Target, an antibiotic biosynthesis monooxygenase family protein from Burkholderia: MRAQPTRKVRPGIDAGIVSIALRGGSCRAEKPAMIFEIAQIEIQENGEPGFERAVAEAKPLIERAPGCHGLHLYRGIEQPSRYRLMVQWESVERHDAFRQTADFQRWRELAGPFFVGPPSVEHVREV

Starting design, a 77-residue minibinder: QLLGFKSEEEFFRYAASLYKAGKETEFYNASERFLIRILKENPGMTYDEALEVFEETASKYLSEEAVEEALEFLNAL

Co-folded model of the target and the binder:
């Protein structure tokens, strides 16, 4: 089978395969880099327990989305009304597709009433 | 009734008063309640389509600045 030119990272210097290939493709060069959605969310005073329950209810809705590999919510220690929502996606496109689903509508319905203002959202990748 | 108001106009007059008073959180929450109503009344409408309907409707009553800020909130996440 001819190596696919640019669809995978396995050709070329991702060649950890040369020295570590016997570790079952240890370079992980064959998979696209996962990304994380990071949302900073400010929550209304006294809404924190309700917000945490809303996210717990929404978690399975988000995690079942095609291309989602997990959702974790973190509460600020220095600023306990500030949260970080971390969602692992296969790509920004996967996240965008989720936004068009009924599950996204339910997620907004559950959590949106607790927001002080617009969440600050960015996508990052591990380096 | 529309979210407890007699009409779309009365709802957005209320929303505009929140914005003008600097009650931003209440303005955002009101805006999202209106978007959710659009989605529930139009099964099968995508989220982006509902945002377009929101923008067209809200623009009849809200300033351009207020509509933009509502859309920023609704389009987040």
């Amino acid at each position: 089978m001819r190596a696919q030119p640019t669809r995978k990272v396995r050709p070329g210097i991702d060649a950890g395969i040369v020295s570590i290939a016997l570790r079952g493709g240890s370079c992980r060069a064959e998979k696209p880099a996962m990304i994380f959605e990071i949302a900073q969310i400010e929550i209304q005073e006294n809404g924190e327990p309700g917000f945490e329950r809303a996210v717990a209810e929404a978690k399975p809705l988000i995690e079942r989305a095609p291309g989602c590999h997990g959702l974790h919510l973190y509460r600020g220690i220095e600023q306990p009304s500030r949260y970080r929502l971390m969602v692992q996606w296969e790509s920004v496109e996967r996240h965008d597709a989720f936004r068009q689903t009924a599950d996204f509508q339910r997620w907004r319905e559950l959590a949106g009433p607790f927001f002080v203002g617009p969440p600050s959202v960015e996508h990052v990748r591990e380096v | 009734q529309l979210l407890g108001f007699k009409s779309e106009e009365e709802f957005f007059r209320y929303a505009a008063s929140l914005y003008k008073a600097g009650k931003e959180t209440e303005f955002y929450n009101a805006s999202e309640r209106f978007l959710i109503r659009i989605l529930k009344e139009n099964p099968g409408m995508t989220y982006d389509e509902a945002l377009e309907v929101f923008e067209e409707t809200a623009s009849k009553y809200l300033s351009e600045e207020a509509v933009e800020e509502a859309l920023e909130f609704l389009n987040a996440l």

The site spans a helical stretch of the target from H95 to P113, the loop from F115 to P119, nearby Q44, and strand residues including A39, I41 and V121. The binder meets it with helices 2, 3 and 4 and its C-terminal tail. All structures and outcomes here come from computer prediction, and none is a laboratory measurement.

The first mutant is L74Q, in binder helix 4, where the leucine only grazes target R99 and R108. Predicted affinity decreases. The glutamine is just as distant from both, so the contacts offer no explanation. The leucine may help support the binder's own fold.

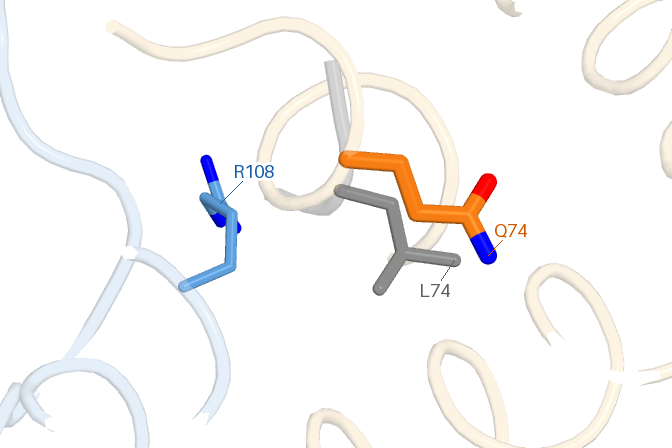
L74Q near target R108, with the old side chain in gray, the new one in orange and target residues in blue. Each close-up shows one of several predicted models, with close polar atoms joined by dashes; the discussion ignores those that don't recur across predictions.

E32Q+A76Y changes a helix 2 glutamate that forms a salt bridge with target R108, and a tail alanine that touches target P119 and hydrogen-bonds to R108 through its backbone. This mutant scores far below the starting design. The pose shifts, Q32 trades the salt bridge for hydrogen bonds to R108, and Y76 only skims the target. Lost charge, added bulk or both could be responsible.

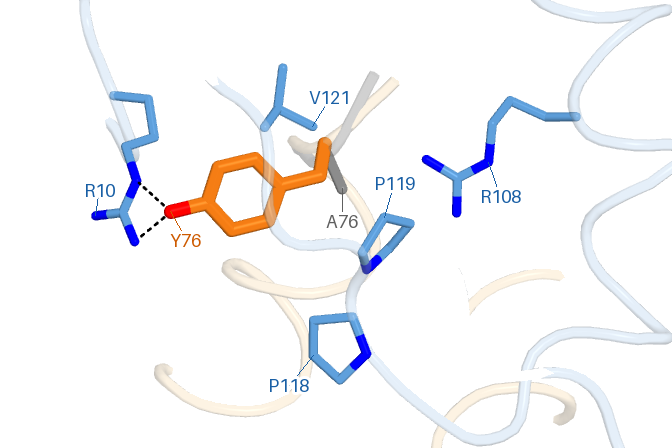
A76Y with target R108, P118, P119 and V121, the old binder overlaid on the new pose.

Y28F removes the hydroxyl from a helix 2 tyrosine that lies against target G117 and P118. Predicted affinity decreases sharply. The phenylalanine touches the same residues, so the contacts do not reveal why the hydroxyl seems to matter.

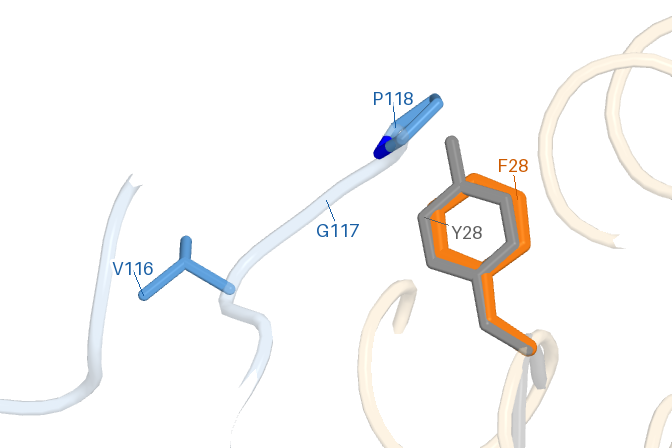
Y28F with target V116, G117 and P118, the old binder overlaid on the new pose.

F73Y adds a hydroxyl to a helix 4 ring that rests on target F115, G117 and P118. The mutant falls far below the starting design. The tyrosine keeps those contacts and gains a hydrogen bond to the backbone of target G112, while binder T25 loses touch with target Q44. The new bond may not repay the cost of fitting a polar group against this largely nonpolar patch.

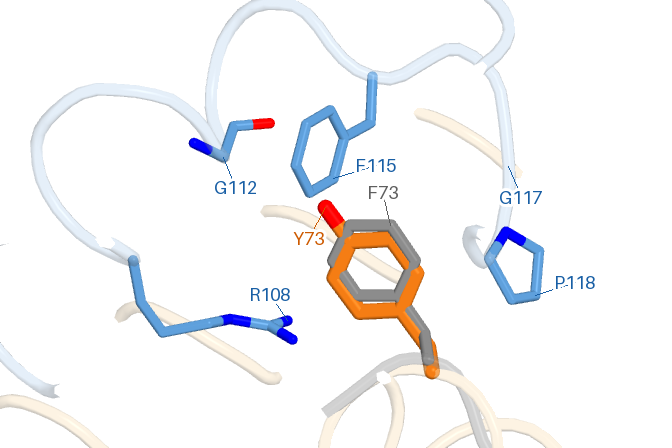
F73Y with target R108, G112, F115, G117 and P118.

L77M replaces the binder's last residue, which nestles among target W107, F115, P119 and V121 and makes a backbone hydrogen bond to H95. Predicted affinity increases, and this becomes the best design so far. The methionine keeps W107, P119 and the H95 bond, and now reaches target strand residues A39 and I41. Its longer, unbranched chain probably extends deeper into this hydrophobic pocket.

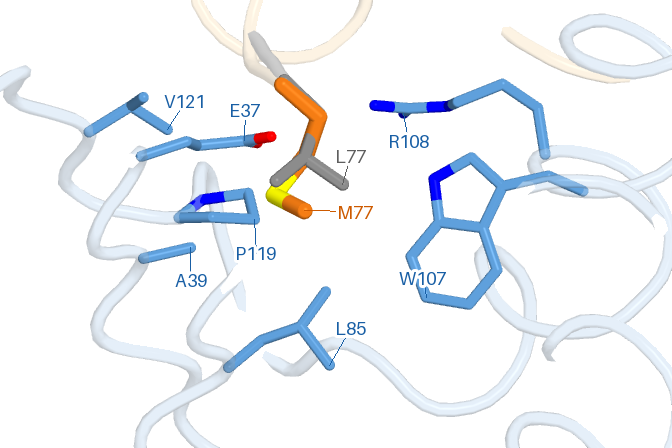
L77M with target A39, L85, W107, P119 and V121.

On that background, I36F+L71M changes a helix 2 isoleucine touching target E109 and a helix 4 leucine with no lasting contact to the target. The pair scores above the best design so far, and both replacements are kept. F36 spreads across target Q105, R108 and E109, while M71 stays out of the interface. Binder M45 and M77 gain backbone hydrogen bonds to target Q105 and R99, respectively, though binder E32 and Y47 lose some packing. The broad ring plausibly covers the target helix better, but neither replacement is tested alone.

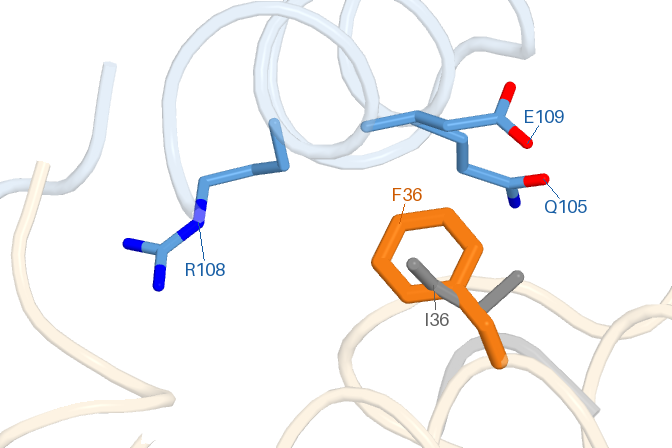
I36F with target Q105, R108 and E109.

Y28D puts a short, charged side chain in place of the ring lying on target G117 and P118. Predicted affinity decreases steeply. The aspartate hardly reaches G117, and binder T25 loses its hydrogen bond and packing with target V116. The ring may help seat this whole part of helix 2 against the loop.

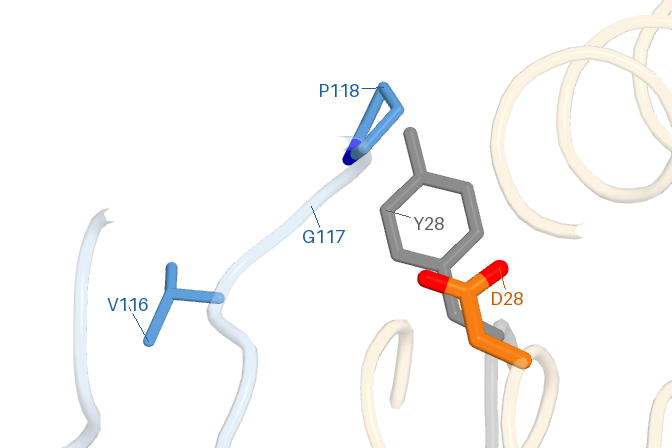
Y28D with target V116, G117 and P118.

M77I alters the methionine in the pocket lined by target A39, I41, W107, F115, P119 and V121. It scores far below the best design so far. The isoleucine still touches A39, P119 and V121 and meets R108, but loses I41, W107, F115 and the backbone bond to R99. A shorter chain that branches near the backbone seems a poor shape for the pocket.

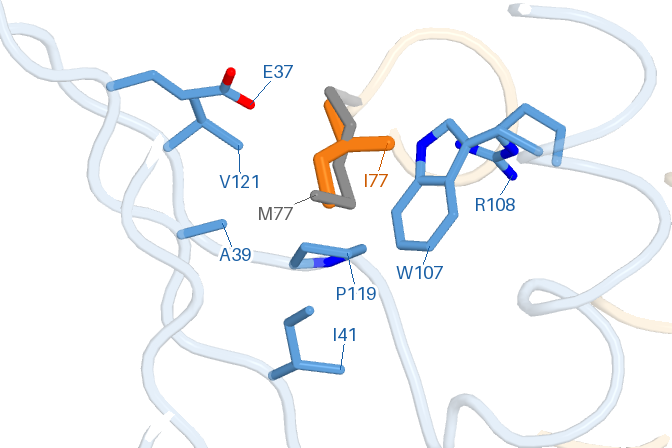
M77I with target A39, I41, W107, P119 and V121.

E32D shortens the acid paired with target R108. Predicted affinity increases, so the replacement is carried forward. The salt bridge persists and binder M77 now touches R108, while binder Y47 loses that contact and binder D48 loses a salt bridge to target R99. The shorter acid may hold R108 in a more favorable position, though the contacts do not settle this.

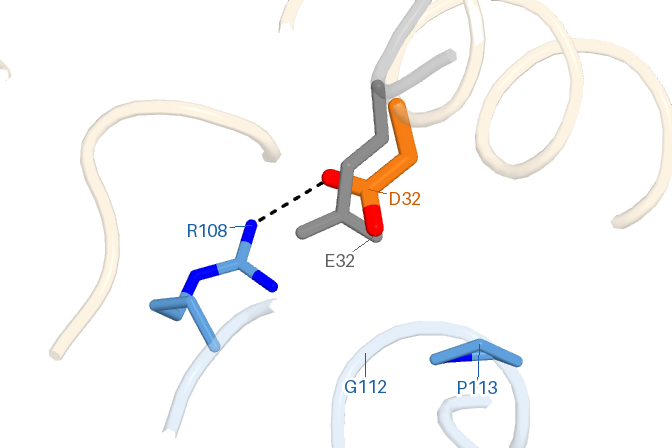
E32D with target R108, G112 and P113.

Y47L replaces a helix 3 tyrosine that leans on target F104. The result is far below the best design so far. The leucine touches F104 and also target R99 and Q100, but neighboring binder residues suffer: M45 loses its bond to target Q105 and D48 its packing with Q100. The aromatic ring may set the spacing that these neighbors need.

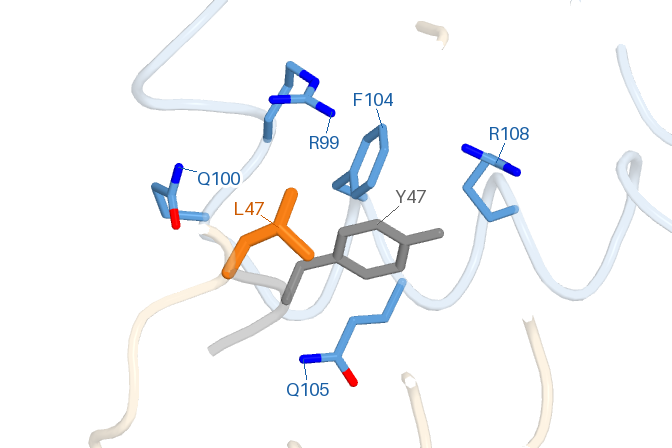
Y47L with target R99, Q100, F104 and Q105.

F34Y adds a hydroxyl at a helix 2 position that makes no persistent contact with the target. Predicted affinity is essentially unchanged, and F34 stays. The tyrosine is also clear of the interface, which likely explains the tolerance.

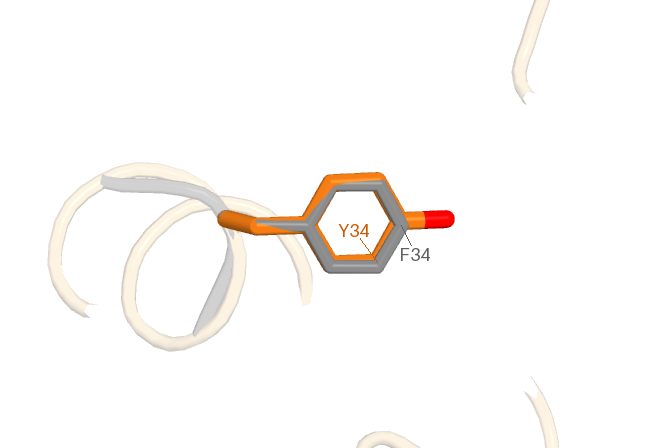
F34Y, with no target residue close enough to be drawn.

Y28W enlarges the ring over target G117 and P118. This mutant scores well below the best design so far, by a large margin. The tryptophan adds target V116, but binder T25 loses target Q44 and binder M77 loses target R108. Since phenylalanine and aspartate also fare badly, the position appears to need both the size and the hydroxyl of tyrosine.

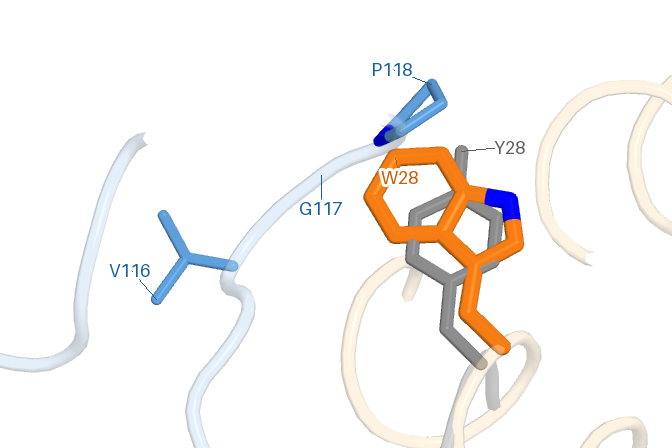
Y28W with target V116, G117 and P118.

F73Y is tried again on the current background, where the phenylalanine still sits against target F115, G117 and P118. Predicted affinity decreases, though less severely than before. The hydrogen bond to target G112 reappears, along with a backbone bond to R108. Added hydrogen bonds again bring no benefit, which suggests the patch prefers a nonpolar ring.

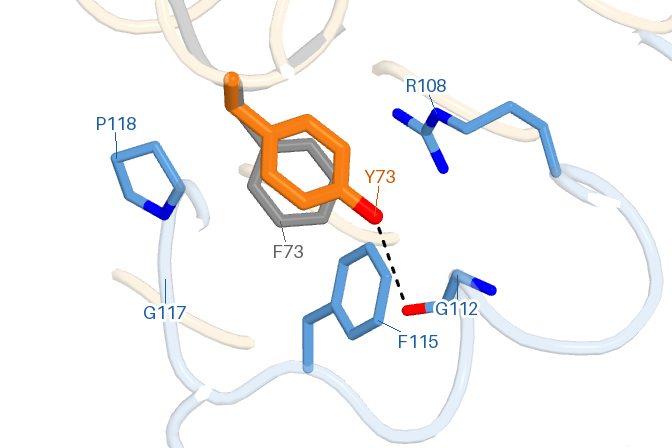
F73Y with target R108, G112, F115, G117 and P118.

M77A trims to a methyl group the side chain that reaches target A39, I41 and W107. It scores below the best design so far. The alanine touches only target R108, F115 and P119, and the backbone bonds to H95 and R99 disappear. Binder E72, N75 and A76 also lose contacts, so filling the pocket probably steadies the whole C-terminal end. The contacts do not explain why alanine costs less than isoleucine did on the earlier background.

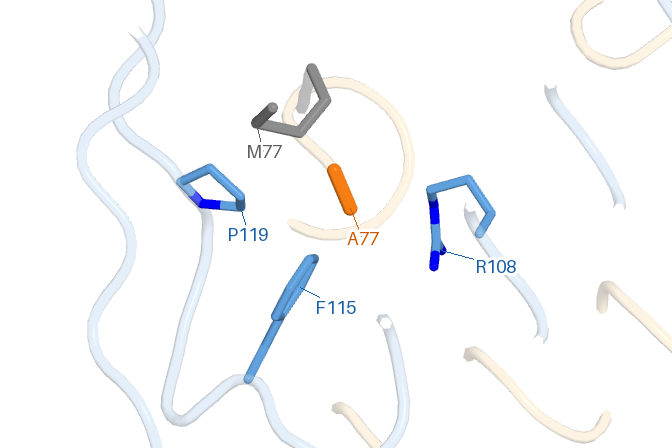
M77A with target R108, F115 and P119, the old binder overlaid on the new pose.

D32E+F73L restores the longer acid opposite target R108 and swaps the ring on target F115, G117 and P118 for a leucine. Predicted affinity decreases greatly. The complex cannot be modelled with confidence, so no new contacts can be assigned. Earlier designs docked with E32, which casts suspicion on the loss of the ring, but F73L is not tested alone.

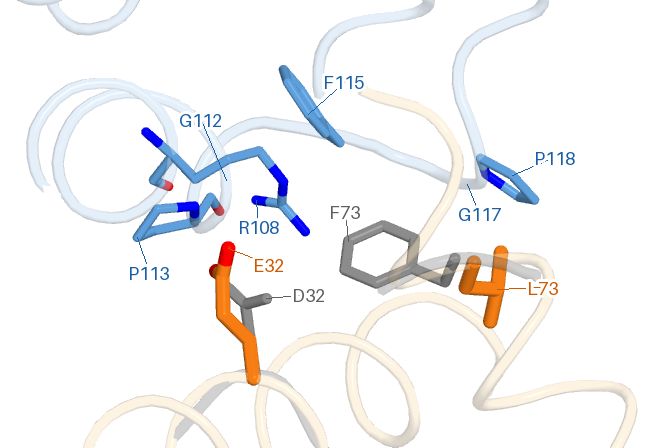
D32E+F73L with target R108, F115, G117 and P118, the mutant overlaid on the earlier design's pose.

N75E changes a helix 4 asparagine that hydrogen-bonds to target R99 through both side chain and backbone. The mutant scores about level with the best design so far and is not adopted. The glutamate keeps only the backbone bond. Binder D48 gains a salt bridge to R99, while binder M77 loses its bond to R99 and touches target F115, so gains and losses may cancel.

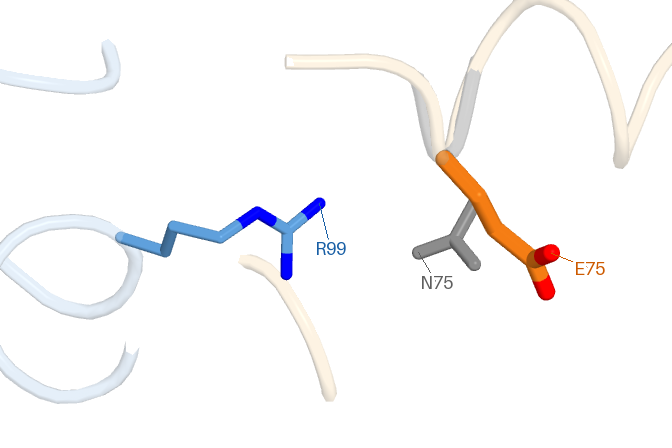
N75E with target R99.

The best design overall carries E32D+I36F+L71M+L77M. It scores far above the start, and its interface is predicted with confidence.

Final design: QLLGFKSEEEFFRYAASLYKAGKETEFYNASDRFLFRILKENPGMTYDEALEVFEETASKYLSEEAVEEAMEFLNAM

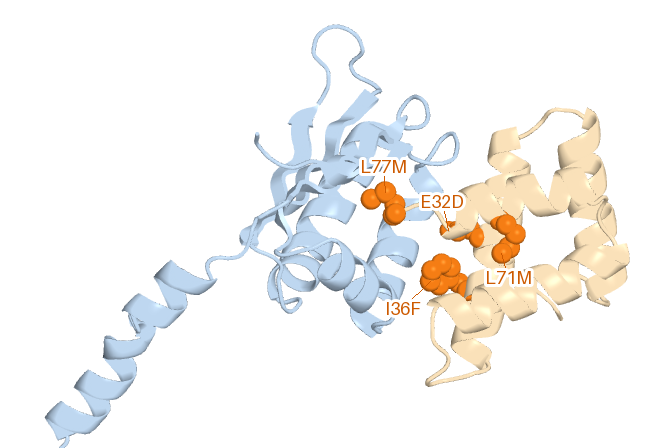
The whole final complex, with the target in pale blue, the binder in pale orange and the side chains that differ from the start as orange spheres.

For this target, the predictions favor a long, flexible hydrophobic side chain at binder position 77, with methionine reaching target A39, I41 and W107. They favor tyrosine at binder 28 and phenylalanine at binder 73 against target G117 and P118, and tyrosine at binder 47 against target F104. Target R108 is best met by an acid at binder 32, with aspartate ahead of glutamate. Phenylalanine at binder 36 appears to suit the surface of target Q105, R108 and E109, although its evidence is shared with M71. Binder T25 and D48 supply hydrogen bonds to target V116 and Q100, but are not varied here.

The predictions disfavor isoleucine or alanine at binder 77, a hydroxyl on the ring at 73, leucine at 47, glutamine at 74, and every alternative tried at 28. Removing the charge at 32 while enlarging 76 also fares badly, whereas binder positions 34 and 75 tolerate the replacements tried. Side chains that match the shape of this site fare better in the models than those that simply add a contact or a hydrogen bond.